# Editing a nanobody against a bacterial DUF1934 protein

The target was a bacterial DUF1934 domain-containing protein, possibly a single domain of it, and the binder was a 125-residue nanobody. All structures and outcomes here were computed, so every ranking reflects a predicted interface and no measured affinity.

Target sequence: MTKDVLLSISGLQFAARDEEDVEPIEMITAGDYYKKNGKHYILYDEVMEGFDGNIKNVIKLTEDSLDITKKGISNVHMIFEKNRKNVSYYNTPFGSLLIGIDAKSVDIAETEDTIDVKVKYNLEVNYEHLADCSITMNIKSKESGNFTLS

Starting nanobody: QVQLQESGGGLVQAGGSLRLSCAASGRTSDIIAMGWFRQAPGKEREFVAAISLYTDSTKYVDSVKGRFTISRDNSKNTVYLEMNSLKPEDTAVYYCGAGKTWSRYSILPSQYDYWGQGTQVTVSS

Predicted complex (target, then binder):
């Protein structure tokens, strides 16, 4: 994995879509990659409509977990571990929510130049089920096209 | 770091066509999205069209759907805005923007880190 990466994320959202499964919101962004103590770290920034400043994101990946920290105009720490419910506060300019994440599967596959993440989870708000959700994530070295060996 | 240069603006009669181009140079590897915005005198900058350089997904403001087409060349360094069936209300300075992220927010100027100087499009009746 190179330091400069292309990050694709689909399905990272909290609002429910009642009559259907959550409609994926796709994002493709430039990011920074680091590996530290056997763990993958991906950093990227995002903006929120109607607000100045940005949200700084840190994604941490192990062999079986996805950890996302957002800091800025919104703040949250989301942990996805199979068969383990994780609870955190989601702070926004519009208020705070107590969210529960009950990950049903966390699948992480890596090659020399890619990381693919698929997560299925139940989302709870104030301890009540809100939605069944999924995340698809791809991290790719920006220079992978320059090498035929990967 | 990234420089954007628009071209192709001009004066055209209503119902006519123009093709705008935006060439990106410099450190372009970080550019994921490019878009067109426009600003008429006394008005705020308005979203027109945007394209993902990696998926070719596009977005348009409703007022130009079916009339304008955004596209790119194979190098991912140049985007085009083909403007057909032009109306006097399309008169504005058209700005090219480039950003590091493609998402539902690519309709917002704040999503774009780099801007060109603008090119004037004037549509006469």
């Amino acid at each position: 994995m190179t330091k400069d990466v292309l990050l694709s994320i689909s399905g990272l959202q909290f609002a429910a879509r009642d009559e259907e499964d959550v409609e994926p919101i796709e994002m493709i962004t430039a990011g920074d990659y680091y590996k530290k103590n056997g763990k993958h770290y991906i950093l990227y920034d995002e903006v929120m409509e109607g607000f100045d400043g940005n949200i700084k994101n840190v994604i941490k990946l192990t062999e079986d977990s996805l950890d996302i920290t957002k800091k800025g105009i919104s703040n949250v720490h989301m942990i996805f571990e199979k068969n383990r419910k994780n609870v955190s506060y989601y702070n926004t300019p519009f208020g705070s929510l107590l969210i529960g994440i009950d990950a049903k599967s966390v699948d992480i596959a890596e090659t020399e130049d890619t990381i693919d993440v698929k997560v299925k989870y139940n989302l709870e708000v104030n301890y009540e089920h809100l939605a069944d959700c999924s995340i698809t994530m791809n991290i790719k070295s920006k220079e992978s096209g320059n090498f035929t060996l990967s | 770091q990234v420089q954007l240069q628009e071209s192709g603006g001009g004066l055209v009669q209503a119902g006519g066509s123009l093709r705008l181009s935006c060439a990106a140079s410099g450190r372009t590897s970080d550019i994921i999205a490019m878009g067109w915005f426009r600003q008429a005198p006394g008005k705020e900058r308005e979203f027109v069209a945007a394209i993902s350089l990696y998926t070719d997904s596009t977005k348009y403001v409703d007022s130009v759907k079916g009339r304008f087409t955004i596209s790119r060349d194979n190098s991912k360094n140049t985007v085009y805005l083909e403007m057909n069936s032009l109306k006097p209300e399309d008169t504005a300075v058209y700005y090219c923007g480039a950003g590091k992220t493609w998402s539902r927010y690519s309709i917002l100027p704040s999503q774009y880190d780099y801007w060109g100087q603008g090119t004037q499009v004037t549509v006469s009746s």

Residues are numbered sequentially along each chain, without an antibody numbering scheme.

The starting design laid its CDR3 loop along the target strand running from I25 to A30. Binder K100 and W102 made backbone hydrogen bonds to that strand, T101, S103 and R104 rested against it, and Y105 and L108 reached target E49. In CDR1, D30 formed a salt bridge with target K142, and I32 sat against target L6, I28 and T29. Y54 in CDR2 also met target L6.

Each candidate was made from, and compared with, the best design so far, called the parent sequence. Edits always name binder residues.

## 1. T101S

T101 in CDR3 lay against target M27 and T29 and hydrogen-bonded to T29. With serine there, predicted binding was reduced, and the candidate could not be placed reliably on the target. Serine keeps the hydroxyl but lacks threonine's methyl group, so the branched shape probably mattered as well as the hydrogen bond.

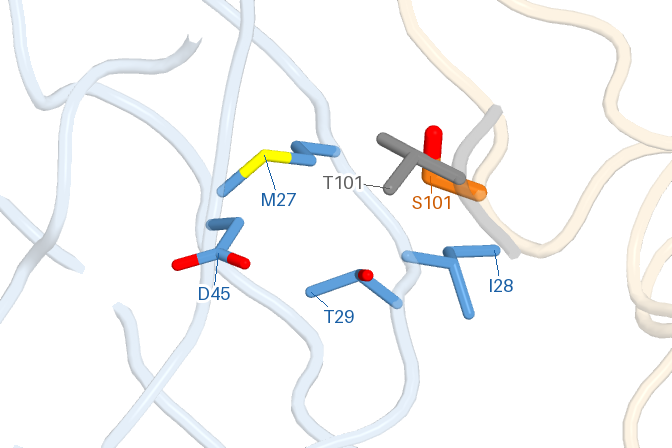
T101S near target M27, I28, T29 and D45, with the old side chain in gray, the new one in orange and target residues in blue. In every panel, a dashed line is a polar contact in that particular model; the text counts only contacts that most of the models share.

## 2. W102I

W102 met target I28 through both close packing and a hydrogen bond between backbones. The isoleucine candidate ranked far worse, and its position on the target was uncertain. Isoleucine can make the same backbone bond, which suggests that the broad tryptophan ring supplied something a smaller hydrophobic group could not.

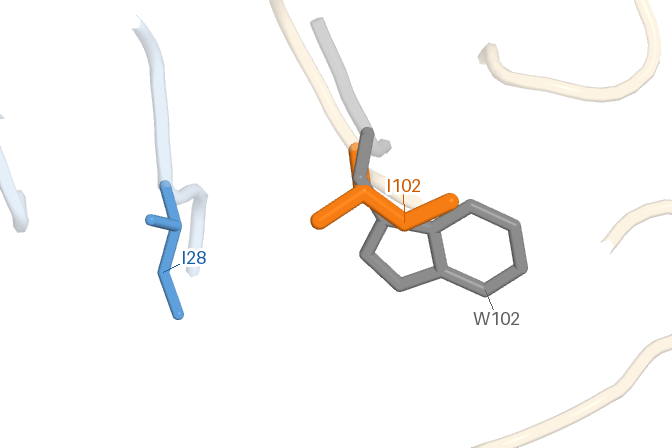
W102I beside target I28.

## 3. I32A

I32 in CDR1 nestled against target L6, I28 and T29. Shortening it to alanine was predicted to weaken binding greatly. No dependable binding arrangement emerged, plausibly because a lone methyl group left this largely hydrophobic patch uncovered.

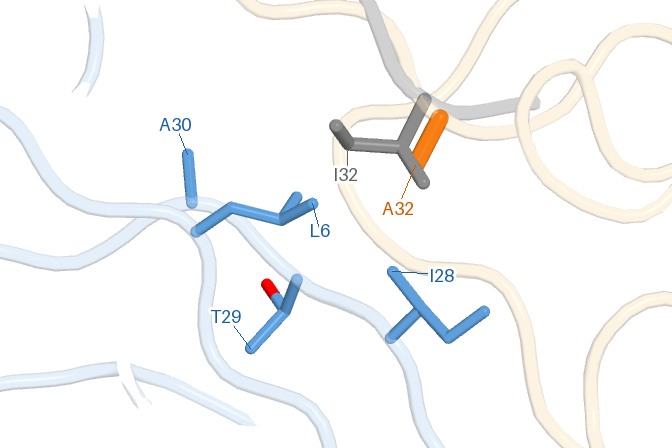
I32A with target L6, I28, T29 and A30.

## 4. R104Y

R104 in CDR3 leaned on target I25, with its positive charge close to that of target R17. Tyrosine was expected to hurt, and the predicted placement became unreliable. Removing an apparent repulsion was therefore not enough. Arginine's flexible reach or its charge may have been useful here.

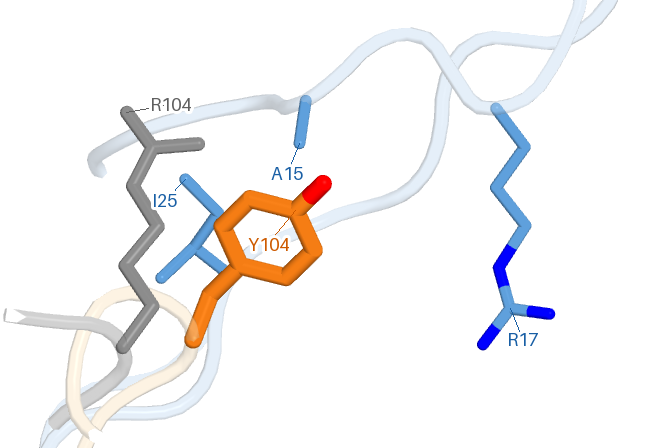
R104Y among target A15, R17 and I25.

## 5. S103L

S103 sat against target M27, partway along the strand. Predicted binding was sharply reduced with leucine, and no well-defined complex was found. Although leucine is a natural partner for methionine, there may have been too little room for it.

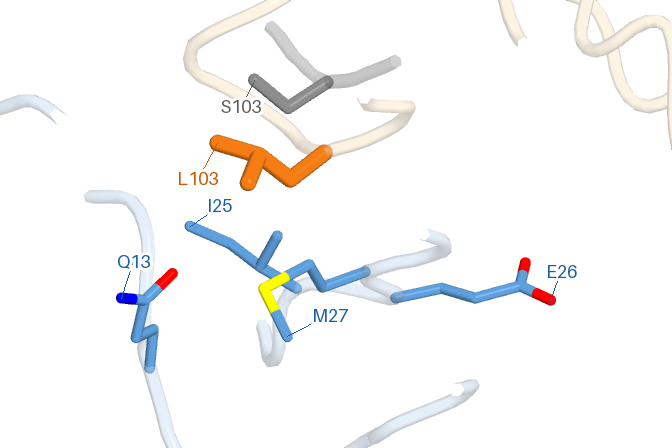
S103L near target Q13, I25, E26 and M27.

## 6. W102R/R104K

This candidate changed both W102, the partner of target I28, and R104, which lay by target I25 and R17. It ranked far worse and had no trustworthy placement. Putting a charge in place of the ring beside hydrophobic I28 is a plausible cause, but the two edits were not tested separately.

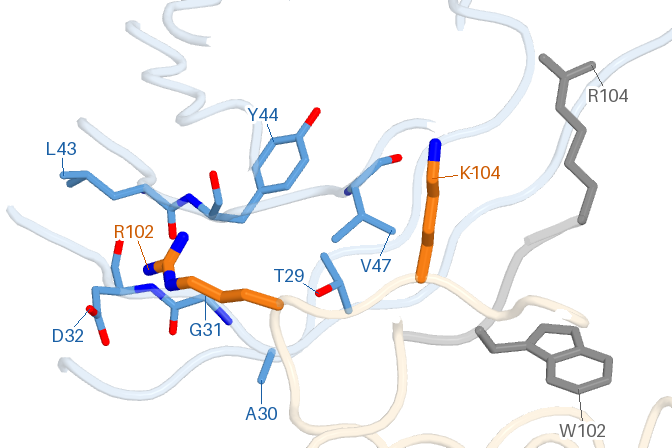
W102R/R104K laid onto the parent's pose, with target T29, A30, G31, D32, L43, Y44 and V47.

## 7. K100H

K100 used its backbone to hydrogen-bond with target T29 and A30. Histidine was predicted to weaken binding, leaving the docking uncertain. Those backbone bonds do not explain the loss, though lysine's length and positive charge may have suited the surroundings better.

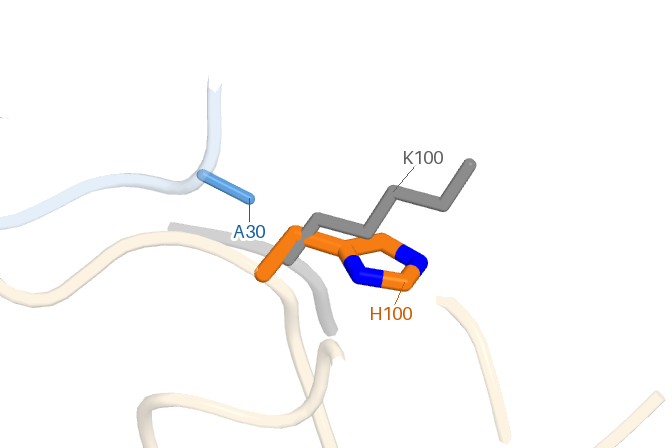
K100H beside target A30.

## 8. Q111W

Q111, late in CDR3, only grazed target V47. The tryptophan candidate ranked worse and did not settle into a clear position. So light a contact says little about why, but this spot may favor a slender polar side chain.

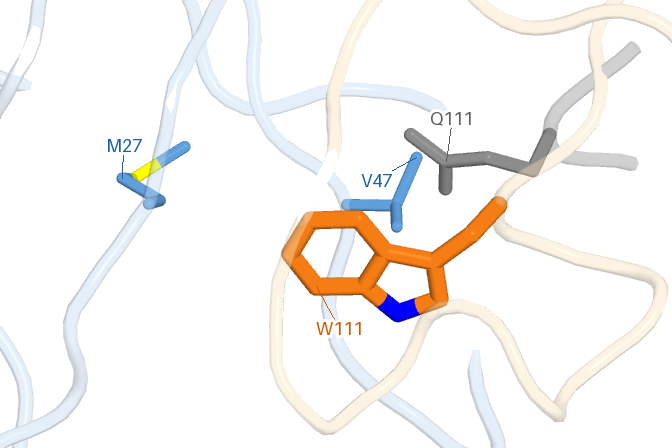
Q111W with target M27 and V47.

## 9. S110A

S110 also made only glancing contact with target V47. Predicted binding was improved by alanine, and this candidate became the parent sequence. A110 still just brushed V47, while binder R104 lost its packing against target I25. These contacts do not account for the gain. Dropping a hydroxyl near a valine, or subtly reshaping the loop, might have helped.

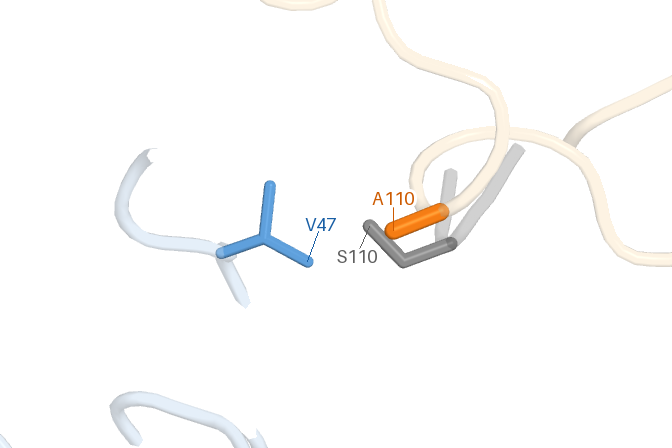
S110A beside target V47.

## 10. R104T

In the new parent, R104 only skimmed target Q13 and E26. Threonine was expected to hurt, so arginine stayed. T104 made faint contact with target I25. As with tyrosine, the loss hinted that a long, positively charged side chain was useful even when its contacts looked sparse.

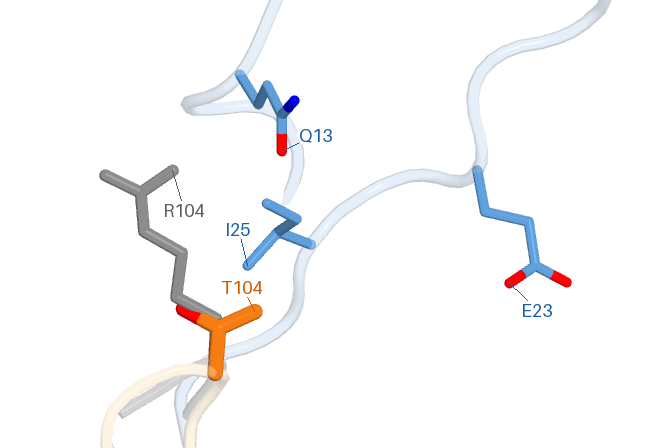
R104T near target Q13, E23 and I25.

## 11. Y54E

Y54 in CDR2 rested on target L6. Glutamate was predicted to strengthen binding and was carried forward. E54 still lay against L6, but the nanobody shifted on the target and binder R104 regained its contact with target I25. The aromatic ring was evidently dispensable, and the benefit may have come from the overall repositioning.

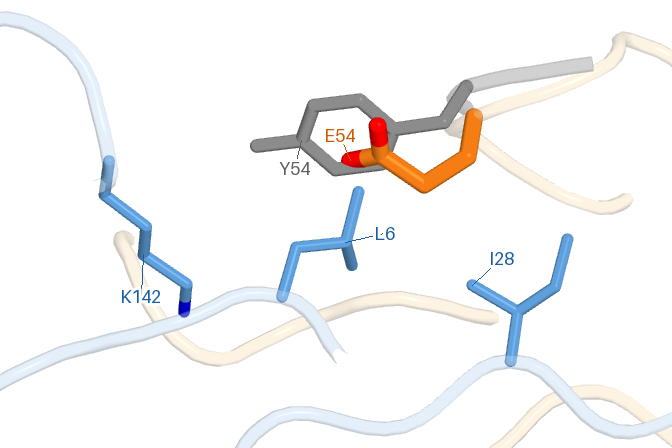
Y54E with target L6, I28 and K142.

## 12. D30N/I31T

In CDR1, D30 touched target A30 and formed a salt bridge with target K142, but it also sat near the like charge of target D4. I31 had no consistent target contact. The double edit ranked better and joined the parent sequence.

N30 kept the A30 contact and hydrogen-bonded to K142, while T31 remained off the interface. Binder K100 gained contact with target D45, and binder I32 lost contact with target T29. A neutral amide probably eased the repulsion from D4 while still engaging K142, although neither edit can be credited alone.

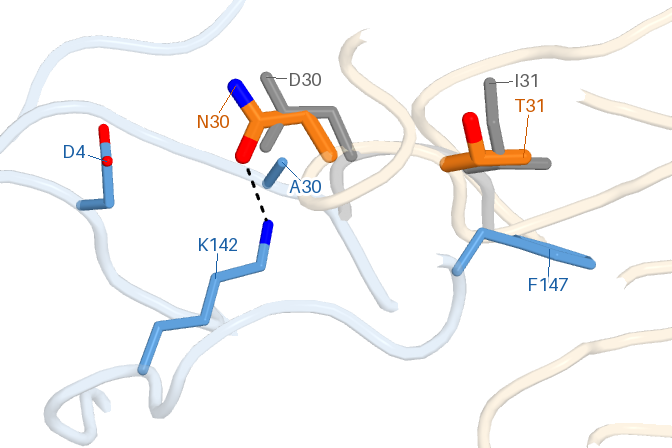
D30N/I31T with target D4, A30, K142 and F147.

## 13. Q111L

By this stage, Q111 sat snugly against target V47. With leucine, predicted binding was greatly reduced and the complex could not be modelled with confidence. Two hydrophobic replacements had now lost to glutamine despite the neighboring valine, suggesting that its amide or its unbranched stem mattered.

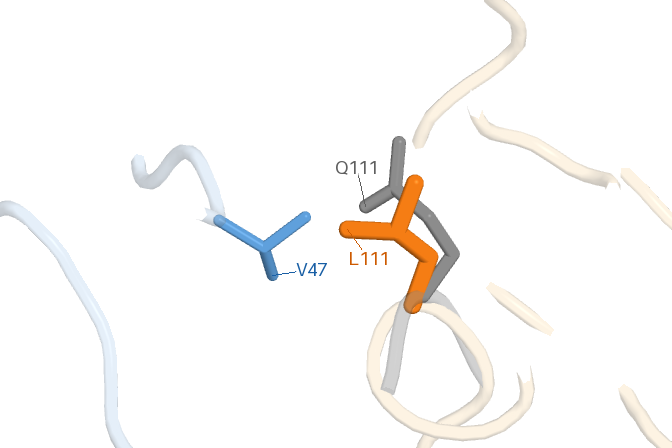
Q111L laid onto the parent's pose, beside target V47.

## 14. T31W/R104L

T31 had no lasting target contact, whereas R104 now lay across target A15 and I25 and formed a salt bridge with target E23. Changing both was expected to hurt badly, and the parent was kept.

W31 found no steady partner, and L104 retained only I25. Elsewhere, binder I32 and T101 picked up target T29 and M27, respectively, while binder K100 lost target D45. Losing the E23 salt bridge is a likely contributor, consistent with the other losses at 104, but W31 may share the blame.

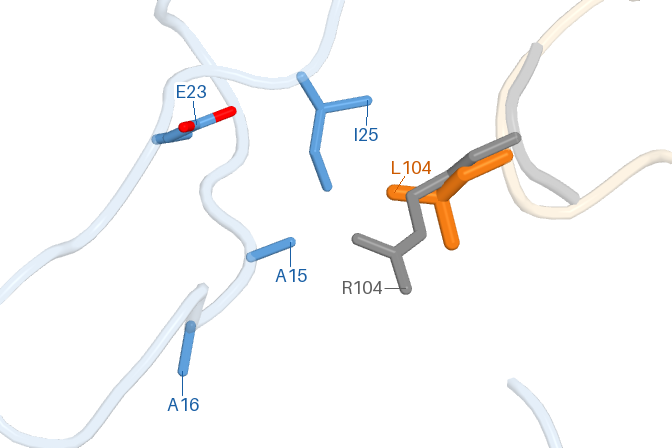
R104L with target A15, A16, E23 and I25.

## 15. T101D

T101 still pressed against target T29 and hydrogen-bonded to it. The aspartate candidate ranked far worse, with no credible placement. It gave up threonine's shape and probably brought a negative charge too close to target D45.

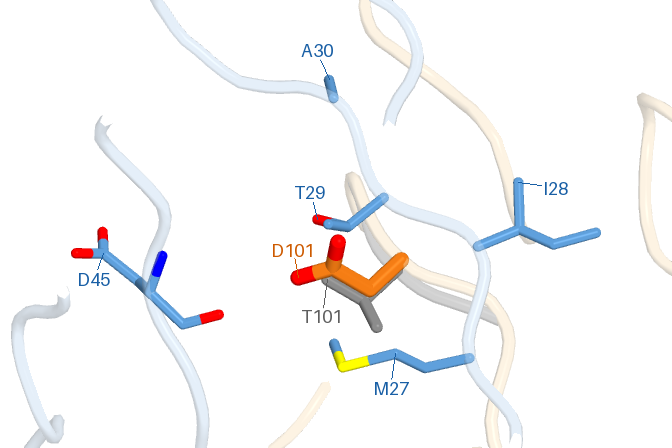
T101D laid onto the parent's pose, with target M27, I28, T29, A30 and D45.

## 16. T101N

The same T101, with its packing and hydrogen bond to target T29, was next changed to asparagine. Predicted binding was reduced, so threonine remained. N101 preserved both T29 interactions and added a hydrogen bond to the backbone of target D45, while binder I32 and W102 gained packing against target T29 and I28, respectively. The contacts do not explain the loss. Since serine and aspartate also lost, threonine's compact, strand-favoring shape may be what counted.

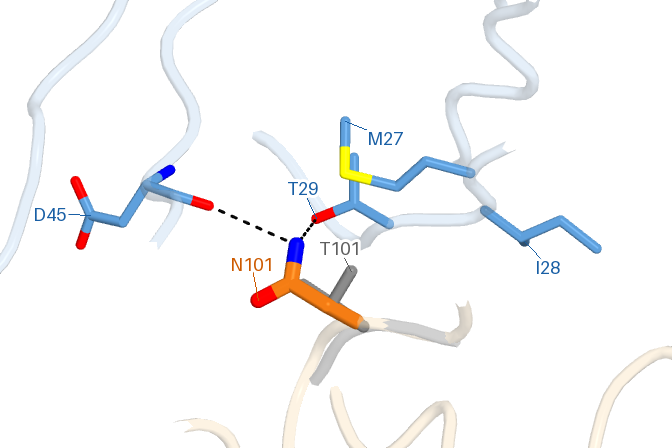
T101N near target M27, I28, T29 and D45.

## The final design

The best design was candidate 12, carrying D30N/I31T/Y54E/S110A. It ranked far better than the start, and its interface was predicted with confidence.

Final nanobody: QVQLQESGGGLVQAGGSLRLSCAASGRTSNTIAMGWFRQAPGKEREFVAAISLETDSTKYVDSVKGRFTISRDNSKNTVYLEMNSLKPEDTAVYYCGAGKTWSRYSILPAQYDYWGQGTQVTVSS

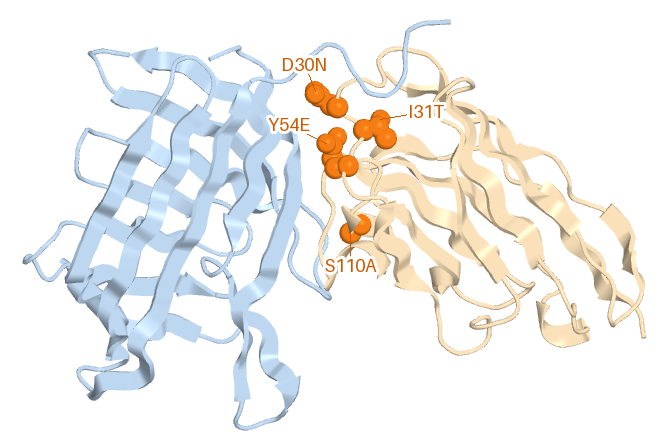
The whole final complex, with the target in pale blue, the binder in pale orange and the side chains that differ from the start as orange spheres.

## What this target wants from a binder

The predictions favored keeping CDR3 paired with the target strand, through backbone bonds from binder K100 and W102 to target I28, T29 and A30. Along this stretch they preferred lysine at 100, which ended in a salt bridge with target D45, threonine at 101 against target T29, tryptophan at 102 and a small serine at 103 beside target M27. Arginine was favored at 104, where it reached target A15, I25 and E23. Binder I32 supplied hydrophobic bulk against target I28. Binder Y105 and L108, never edited, finished against target I25 and E49.

The predicted gains came around this core. Alanine was preferred at binder 110, and glutamate at 54, where it finally met target L6 and I28 and hydrogen-bonded to target N146. Neutral N30, tested only together with T31, suited the space between target D4 and K142.

The predictions argued against shrinking binder 32 or 102, enlarging 103, placing a negative charge at 101, removing the arginine at 104, or trading Q111 for a hydrophobic residue beside target V47.